Side-chain substitutions in a minibinder against a YkgJ family protein

The starting design is a 74-residue minibinder that rests its strands and second helix against a YkgJ family cysteine cluster protein from Eubacteriales. All structures and effects described here are predicted, and none comes from a binding measurement.

Target sequence: MPISHLTKPDPGRENLETGSPLSPESPLPFRCAGCGSCCRGRRDLLLSGYDLYRLAVRLDLPPEVVAEGFCDRYTGPDTGFPALRLRPRKDTGGCPFLVNGRCAVHDARPLACALYPLGQTIALPEGTVSYFMQAAQCGERVSEQTLARFLTDSGITEREPIDIRWAEVCTEMMGWLASRAPSPLQLKFICRQMEKSLYFAYDRTAPFLPQFEGNVKALRRKLASLQIPRKDEPDENCNP

Starting design: MDADEVLEELRELRKRNPSGSLAIVLRLRPKDPSKRSKDPWPKEIRLYLEDAIRLVEALKKYGYEVRAREEVEE

Here is the predicted structure of the unmutated complex.
């Protein structure tokens, strides 16, 4: 079954219809003017483990410290899968890193921030990455910039293999959770293990991707060893 | 400076500044000298008061020293 992993620069709870995918040669006459519009009113800026790792490197803090200081930690209501978002300010909904009009972590900004004004779709299992323009506005117009140039200059091309792997693993883990019937205690343990392995267990002095792959292998072994019952077809109550 | 002392000071500031819009400059480093860089206080982070309090609470749990000052406005 094909699955799309969508990342938008102005994430809401709504799934917005995407425009036509851009080609690498498509004009993209946009440059961030530093106006802070995308930093204000952001209420649901989800972070991947790599996003958190990059912040941890930039701030020289362990990932779990960054998460505790700057993020809300929760689980998806339908999946039970752990998630992180940047904690919005109570008064404005704005980003904690935007102070007096400046982003303190601009060089390590999350994917959703670097993408602006683009959205990204990763189609699985193919791993095909597509980019589309969102209706949101702001910034400066520039002539002669293409999508390819923007993605390279913003560091998005360089991180793309990591983001594909993240999407694949998240899809795998959410599918695993959906297929199982853990007790409440087992679920709490599983969610903590997923959170540690996917978000927190990184040495910030070493490259992310090898650590991520090792953490995922260890996580799979841990989950298998718990022998959690399946929600197989014999459960015709359809109690998800 | 001990994270508890910093927290006490920041919480008193919060009582006088309930909006939490006051900008704070935090400086931080590991308590364990073997984990420190050559710079005495290598990182500064600018945060509004409520966010600064939350970060110092986290830093306390993870073995960091902190210093705090109000950012001067003109």
């Amino acid at each position: 079954m094909p699955i799309s992993h969508l990342t938008k620069p102005d994430p809401g709870r709504e799934n917005l219809e995407t425009g036509s995918p851009l080609s690498p040669e498509s004009p993209l006459p946009f440059r961030c003017a530093g106006c802070g519009s995308c930093c204000r009113g952001r209420r649901d800026l989800l972070l991947s483990g790599y996003d958190l790792y990059r912040l941890a490197v930039r701030l020289d803090l362990p990932p779990e410290v960054v998460a505790e200081g700057f993020c809300d930690r929760y689980t998806g209501p339908d999946t039970g899968f752990p998630a992180l978002r940047l904690r919005p300010r109570k008064d404005t909904g704005g980003c904690p890193f935007l102070v007096n009009g400046r982003c303190a972590v601009h060089d390590a900004r999350p994917l959703a921030c670097a993408l602006y004004p683009l959205g990204q779709t990763i189609a699985l299992p193919e791993g095909t990455v597509s980019y589309f323009m969102q209706a949101a506005q702001c910034g400066e117009r520039v002539s002669e910039q293409t999508l390819a140039r923007f993605l390279t200059d913003s560091g998005i091309t360089e991180r793309e293999p990591i983001d594909i792997r993240w999407a694949e693993v998240c899809t795998e883990m959410m599918g695993w959770l959906a297929s199982r019937a853990p007790s409440p205690l087992q679920l709490k343990f599983i969610c903590r293990q997923m959170e540690k392995s996917l978000y927190f267990a990184y040495d910030r002095t070493a490259p992310f991707l090898p650590q991520f792959e090792g953490n995922v292998k260890a996580l799979r072994r841990k989950l298998a060893s718990l022998q959690i019952p399946r929600k197989d077809e014999p459960d015709e109550n359809c109690n998800p | 400076m001990d994270a508890d002392e910093v927290l006490e000071e920041l919480r008193e500031l919060r009582k006088r500044n309930p909006s939490g819009s006051l900008a704070i400059v935090l400086r931080l480093r590991p308590k364990d000298p073997s984990k420190r860089s050559k710079d005495p206080w290598p990182k500064e982070i600018r945060l509004y008061l409520e966010d600064a309090i939350r970060l110092v609470e986290a830093l306390k749990k993870y073995g960091y020293e902190v210093r705090a000052r109000e950012e001067v406005e003109e």

Binder residues Leu28, Ile45, Leu47, Leu55 and Tyr64 cover a hydrophobic patch formed by target Leu59, Leu61 and Phe70. Around it, binder Asp51 and Lys61 form salt bridges with target Arg87 and Glu68, respectively, while binder Tyr48 and Glu71 reach the loop carrying target Asn100. Substitutions always refer to the binder.

Step 1 introduces L28Y and A58V, and the design ranks far higher than the start. Where Leu28 touched only target Leu61, the tyrosine also lies against target Leu59 and hydrogen-bonds to its backbone. Valine keeps alanine's contact with target Glu68, and binder Ile45 now reaches target Phe97 and Ala104. A ring with a polar tip plausibly suits this mix of leucines and accessible backbone, although neither substitution is tested alone. This design becomes the baseline.

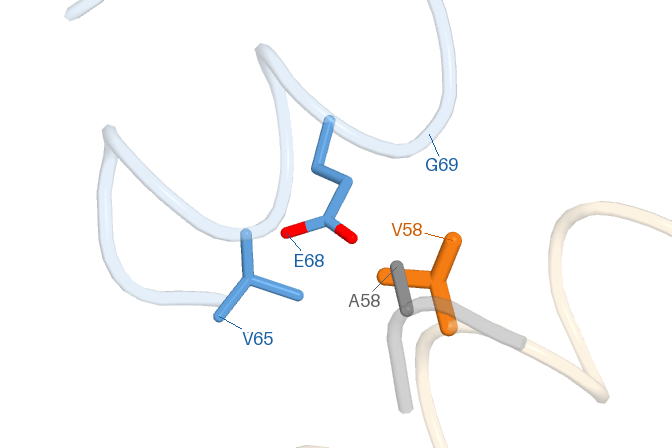
A58V beside target Val65, Glu68 and Gly69, with the old side chain gray, the new one orange and target residues blue. Only one of the repeated predictions is pictured each time, with dashes for its possible hydrogen bonds; the text goes by what most predictions agree on, which may be fewer bonds.

Step 2 combines Y28M with I45H, and predicted binding is reduced. Methionine retains target Leu61 but loses the hydrogen bond and packing with target Leu59, while histidine gives up target Phe97 and Ala104. Thinner coverage of the hydrophobic surface at either position could explain the loss, and the baseline stays.

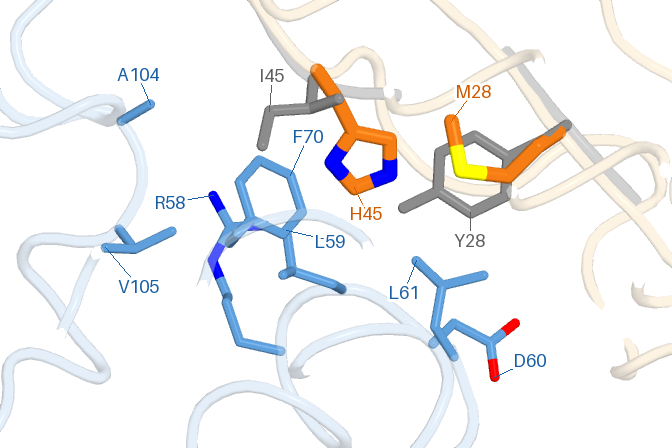
Y28M and I45H near target Leu59, Leu61, Phe70 and Ala104.

In step 3, R54K and L59V leave predicted binding essentially unchanged. Lysine, like arginine, places a positive charge near target Arg87, and the smaller valine still reaches target Leu61. Both preserve the local chemistry, and neither is kept.

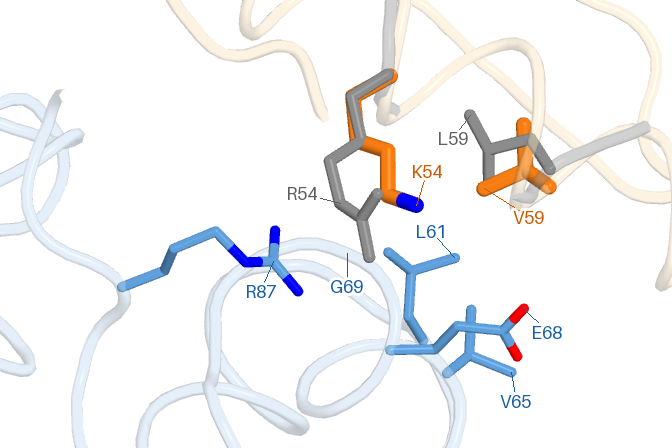
R54K and L59V with target Leu61, Glu68 and Arg87.

With K43R and K61L in step 4, the design ranks about level with the baseline, which is retained. Arginine lies against target Leu59 and Asp60 as lysine did. The new leucine forfeits the salt bridge to target Glu68, suggesting that this ion pair contributes little.

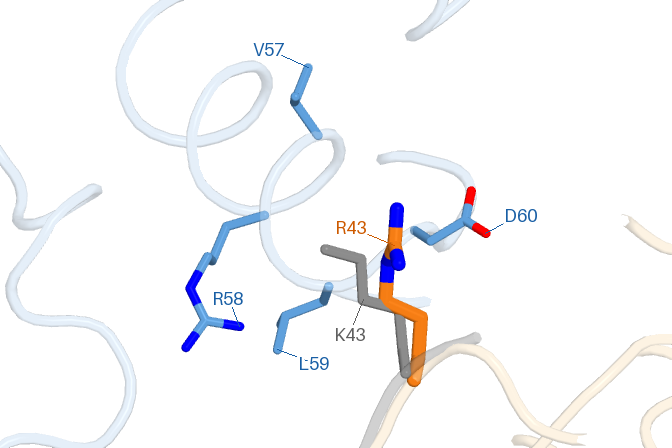
K43R beside target Arg58, Leu59 and Asp60.

Step 5 makes Y28I and E71K, and the modelled interface deteriorates. Isoleucine only grazes target Leu61 and has no hydroxyl to offer the backbone of target Leu59. Lysine loses the glutamate's hydrogen bond to target Asn100. Removal of binder Tyr28 is shared with step 2, making it a likely cause, though E71K may contribute. Both are discarded.

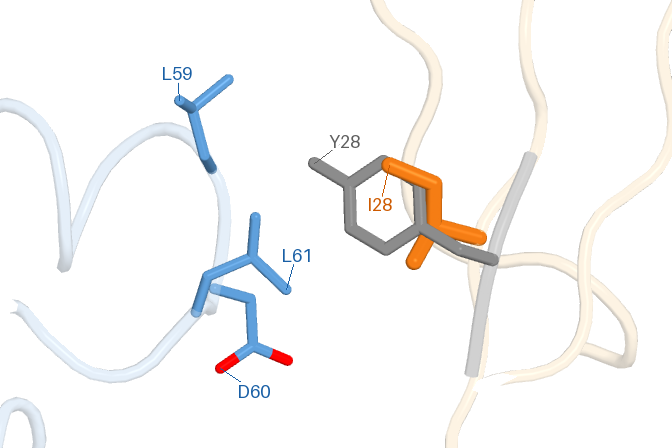
Y28I beside target Leu59, Asp60 and Leu61.

R46K and L47I, in step 6, bring no clear predicted gain or loss and are not adopted. Isoleucine takes over leucine's contact with target Phe70. Lysine rests against target Val99 without arginine's hydrogen bond to that backbone, so the bond appears dispensable.

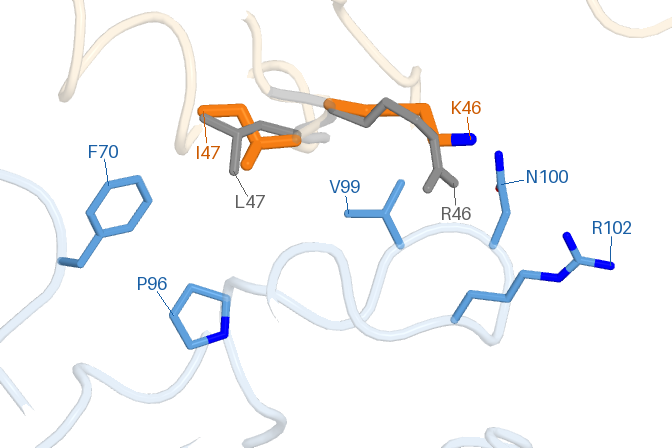
R46K and L47I near target Phe70, Val99 and Arg102.

Step 7 pairs K43I with Y48T, and the ranking hardly moves. Isoleucine keeps contact with target Leu59 and Asp60 while removing a positive charge near target Arg58. Threonine still touches target Arg89 but loses target Val99 and Asn100. These effects may be small or may cancel, and the baseline stands.

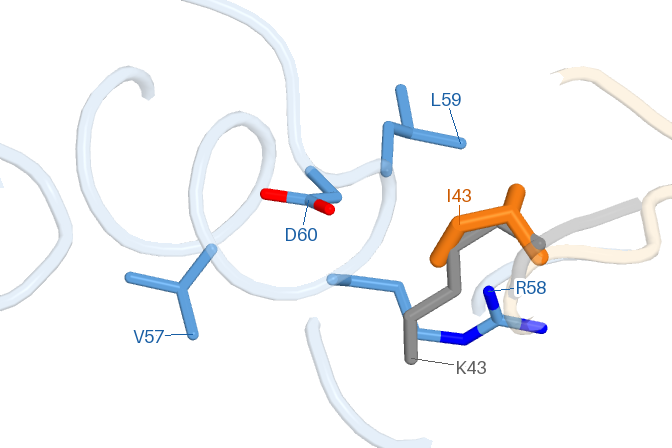
K43I beside target Arg58, Leu59 and Asp60.

After Y48I and E73Y in step 8, predicted binding is about the same. Isoleucine retains only target Arg89, and the new tyrosine loses the glutamate's faint contact with target Asn100. The aromatic ring at binder position 48 seems unnecessary, but neither substitution is carried forward.

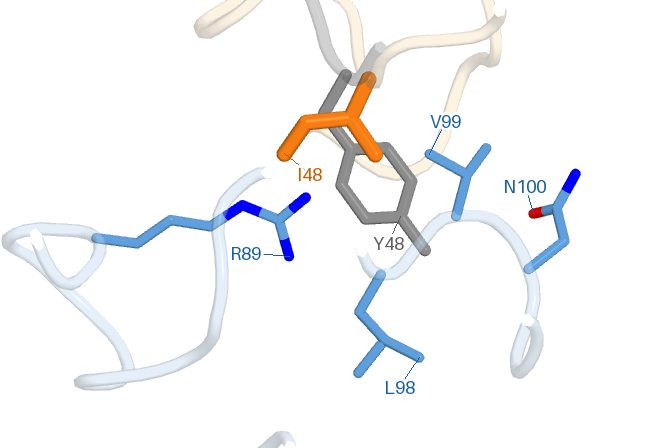
Y48I with target Arg89, Val99 and Asn100.

Step 9 tests I45M and R46V, giving a design expected to bind about as well as the baseline. Methionine stays on target Leu59 and exchanges target Phe97 and Ala104 for Phe70, while valine merely brushes target Val99. One set of hydrophobic contacts apparently stands in for another. The pair is set aside.

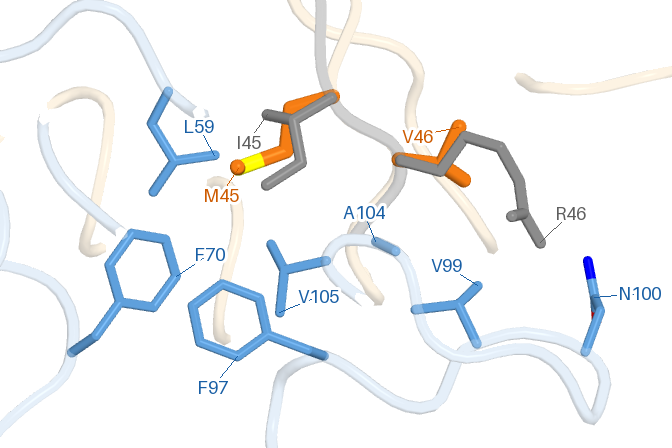
I45M and R46V among target Leu59, Phe70, Phe97 and Val99.

In step 10, Y48D and Y62H leave the modelled interface neither better nor worse. Aspartate trades contacts with target Val99 and Asn100 for a salt bridge to target Arg89, which may compensate. Histidine preserves tyrosine's contact with target Val65 and its hydrogen bond to target Glu68. The baseline remains.

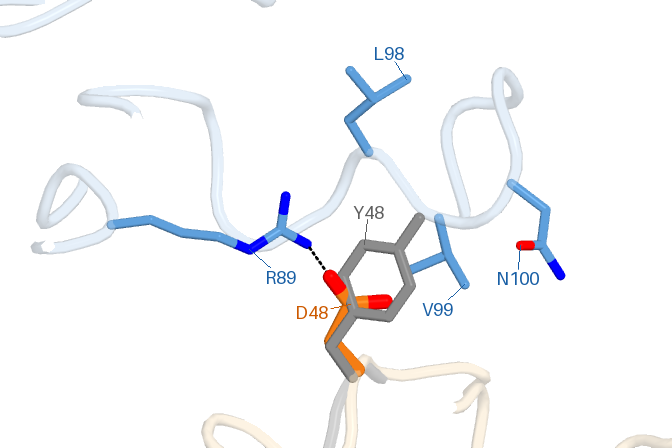
Y48D with target Arg89, Val99 and Asn100.

Step 11 introduces K43G and R54Y, and predicted binding is improved. The substitutions remove positive charges near target Arg58 and Arg87, respectively. Glycine makes little contact, whereas tyrosine lies against target Gly69 and hydrogen-bonds to the backbone of target Glu68. Elsewhere, binder Pro42 meets target Asp60, and binder Glu71 forms a salt bridge with target Arg102. Reduced repulsion and the new contacts may both help, and the pair enters the baseline.

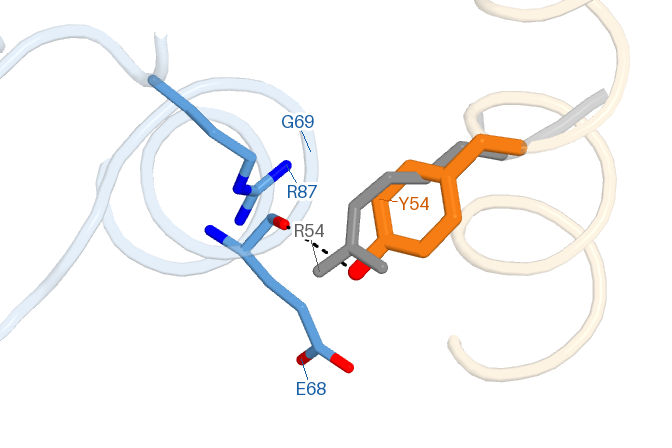
R54Y beside target Glu68, Gly69 and Arg87.

The step 12 design, carrying G43A and Y48W, ranks alongside this new baseline and does not replace it. Alanine, like glycine, only skims target Leu59 and Asp60. Tryptophan covers target Arg89, Val99 and Asn100 and shifts the backbone hydrogen bond to target Leu98, with no evident benefit from its larger ring.

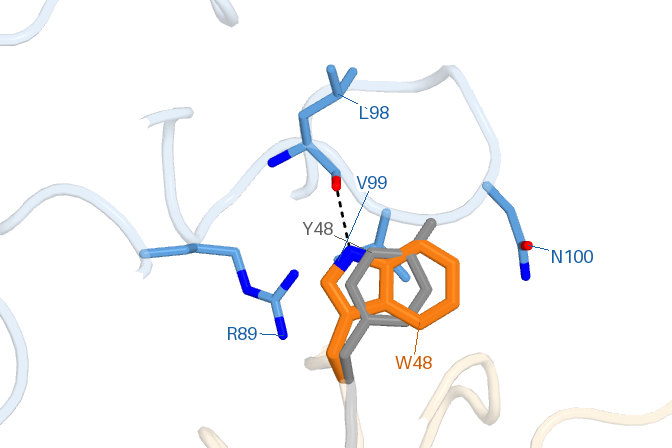
Y48W with target Arg89, Leu98, Val99 and Asn100.

Step 13 combines L55K and E71K, producing a large predicted loss. Binder Lys55 hydrogen-bonds to the backbone of target Gly69 but brings a charge against target Phe70, where shedding water is probably costly. Binder Lys71 loses the salt bridge to target Arg102. Either could be responsible, and both are dropped.

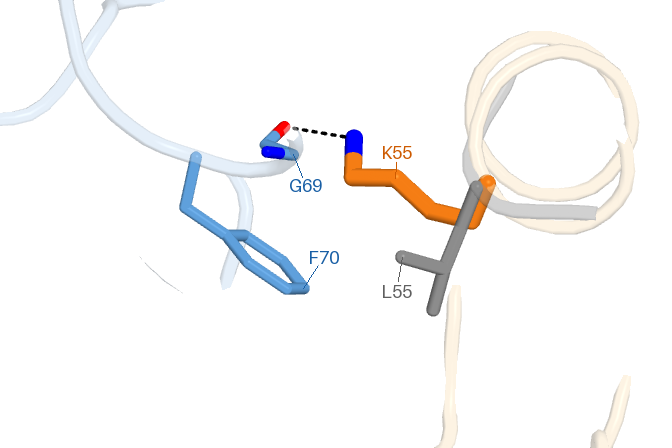
L55K beside target Gly69 and Phe70.

With Y28K and E73M in step 14, the design is expected to be a much weaker binder and is rejected. Lysine leaves target Leu59 and Leu61 for a salt bridge and backbone hydrogen bond with target Asp60, approaching the like charge of target Arg204. Methionine loses only a marginal contact with target Asn100. Since binder position 73 tolerated change in step 8, the likelier explanation is that the new polar contacts cannot replace the tyrosine's packing.

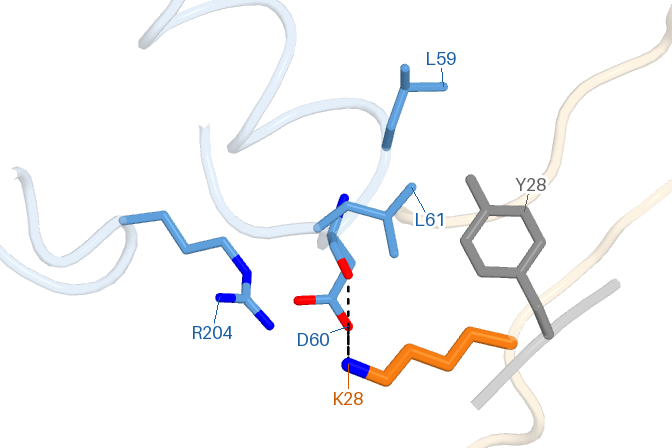
Y28K near target Leu59, Asp60, Leu61 and Arg204.

Step 15 makes K31A and Y54R, with predicted binding effectively unchanged. Binder position 31 has no stable target contact in either form. Arginine gives up target Glu68 and Gly69 and again sits near target Arg87. The contacts do not explain why this is tolerated, and the result cautions against crediting step 11 to binder Tyr54 alone. The baseline is kept.

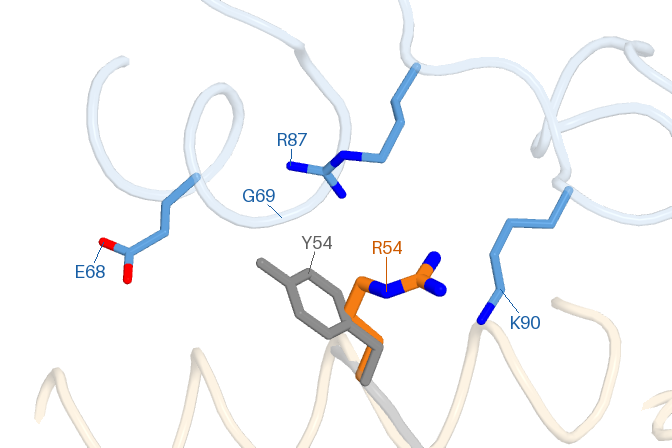
Y54R with target Glu68, Gly69, Arg87 and Lys90.

In step 16, E44D and Y64L give a design that ranks far lower and is not retained. Binder position 44 gains a backbone hydrogen bond with target Arg58, while the leucine touches target Val65 instead of Leu61. Binder Tyr28 also loses its hold on target Leu59 and Leu61, which binder Leu26 now contacts. This rearrangement probably underlies the loss, though it cannot be assigned to one substitution.

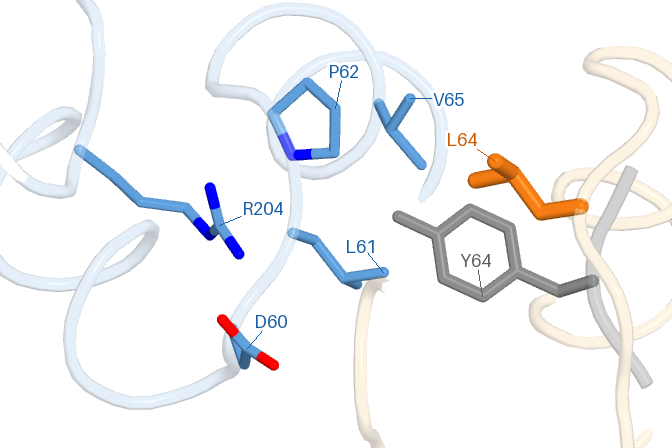
Y64L near target Leu61, Pro62 and Val65.

The best design overall comes from step 11 and carries L28Y, K43G, R54Y and A58V. It ranks far higher than the start, and its interface is predicted with confidence.

Final design: MDADEVLEELRELRKRNPSGSLAIVLRYRPKDPSKRSKDPWPGEIRLYLEDAIYLVEVLKKYGYEVRAREEVEE

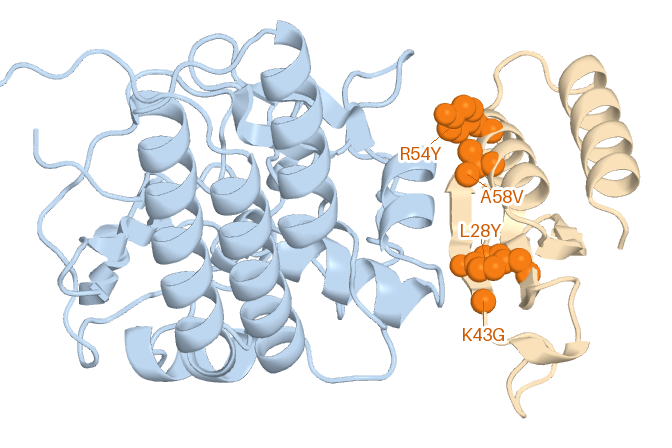
The final complex, with the target pale blue, the binder pale orange and side chains that differ from the start as orange spheres.

The predictions favor, above all, uncharged coverage of target Leu59, Leu61 and Phe70. On the binder, this means tyrosine at position 28, supplying both a ring and a hydrogen bond to the target backbone, hydrophobic side chains at 45, 47 and 55, and probably tyrosine at 64. Near the target's arginines, they tentatively favor a small neutral residue at binder position 43 and glutamate at 71, with tyrosine at 54 compatible but not essential. Binder positions 46, 48, 61 and 73 tolerate varied chemistry. Although each was tested only within a pair, the changes to avoid are replacing binder Tyr28, putting histidine at 45 or lysine at 55 or 71, and shortening the side chains at 44 and 64 together.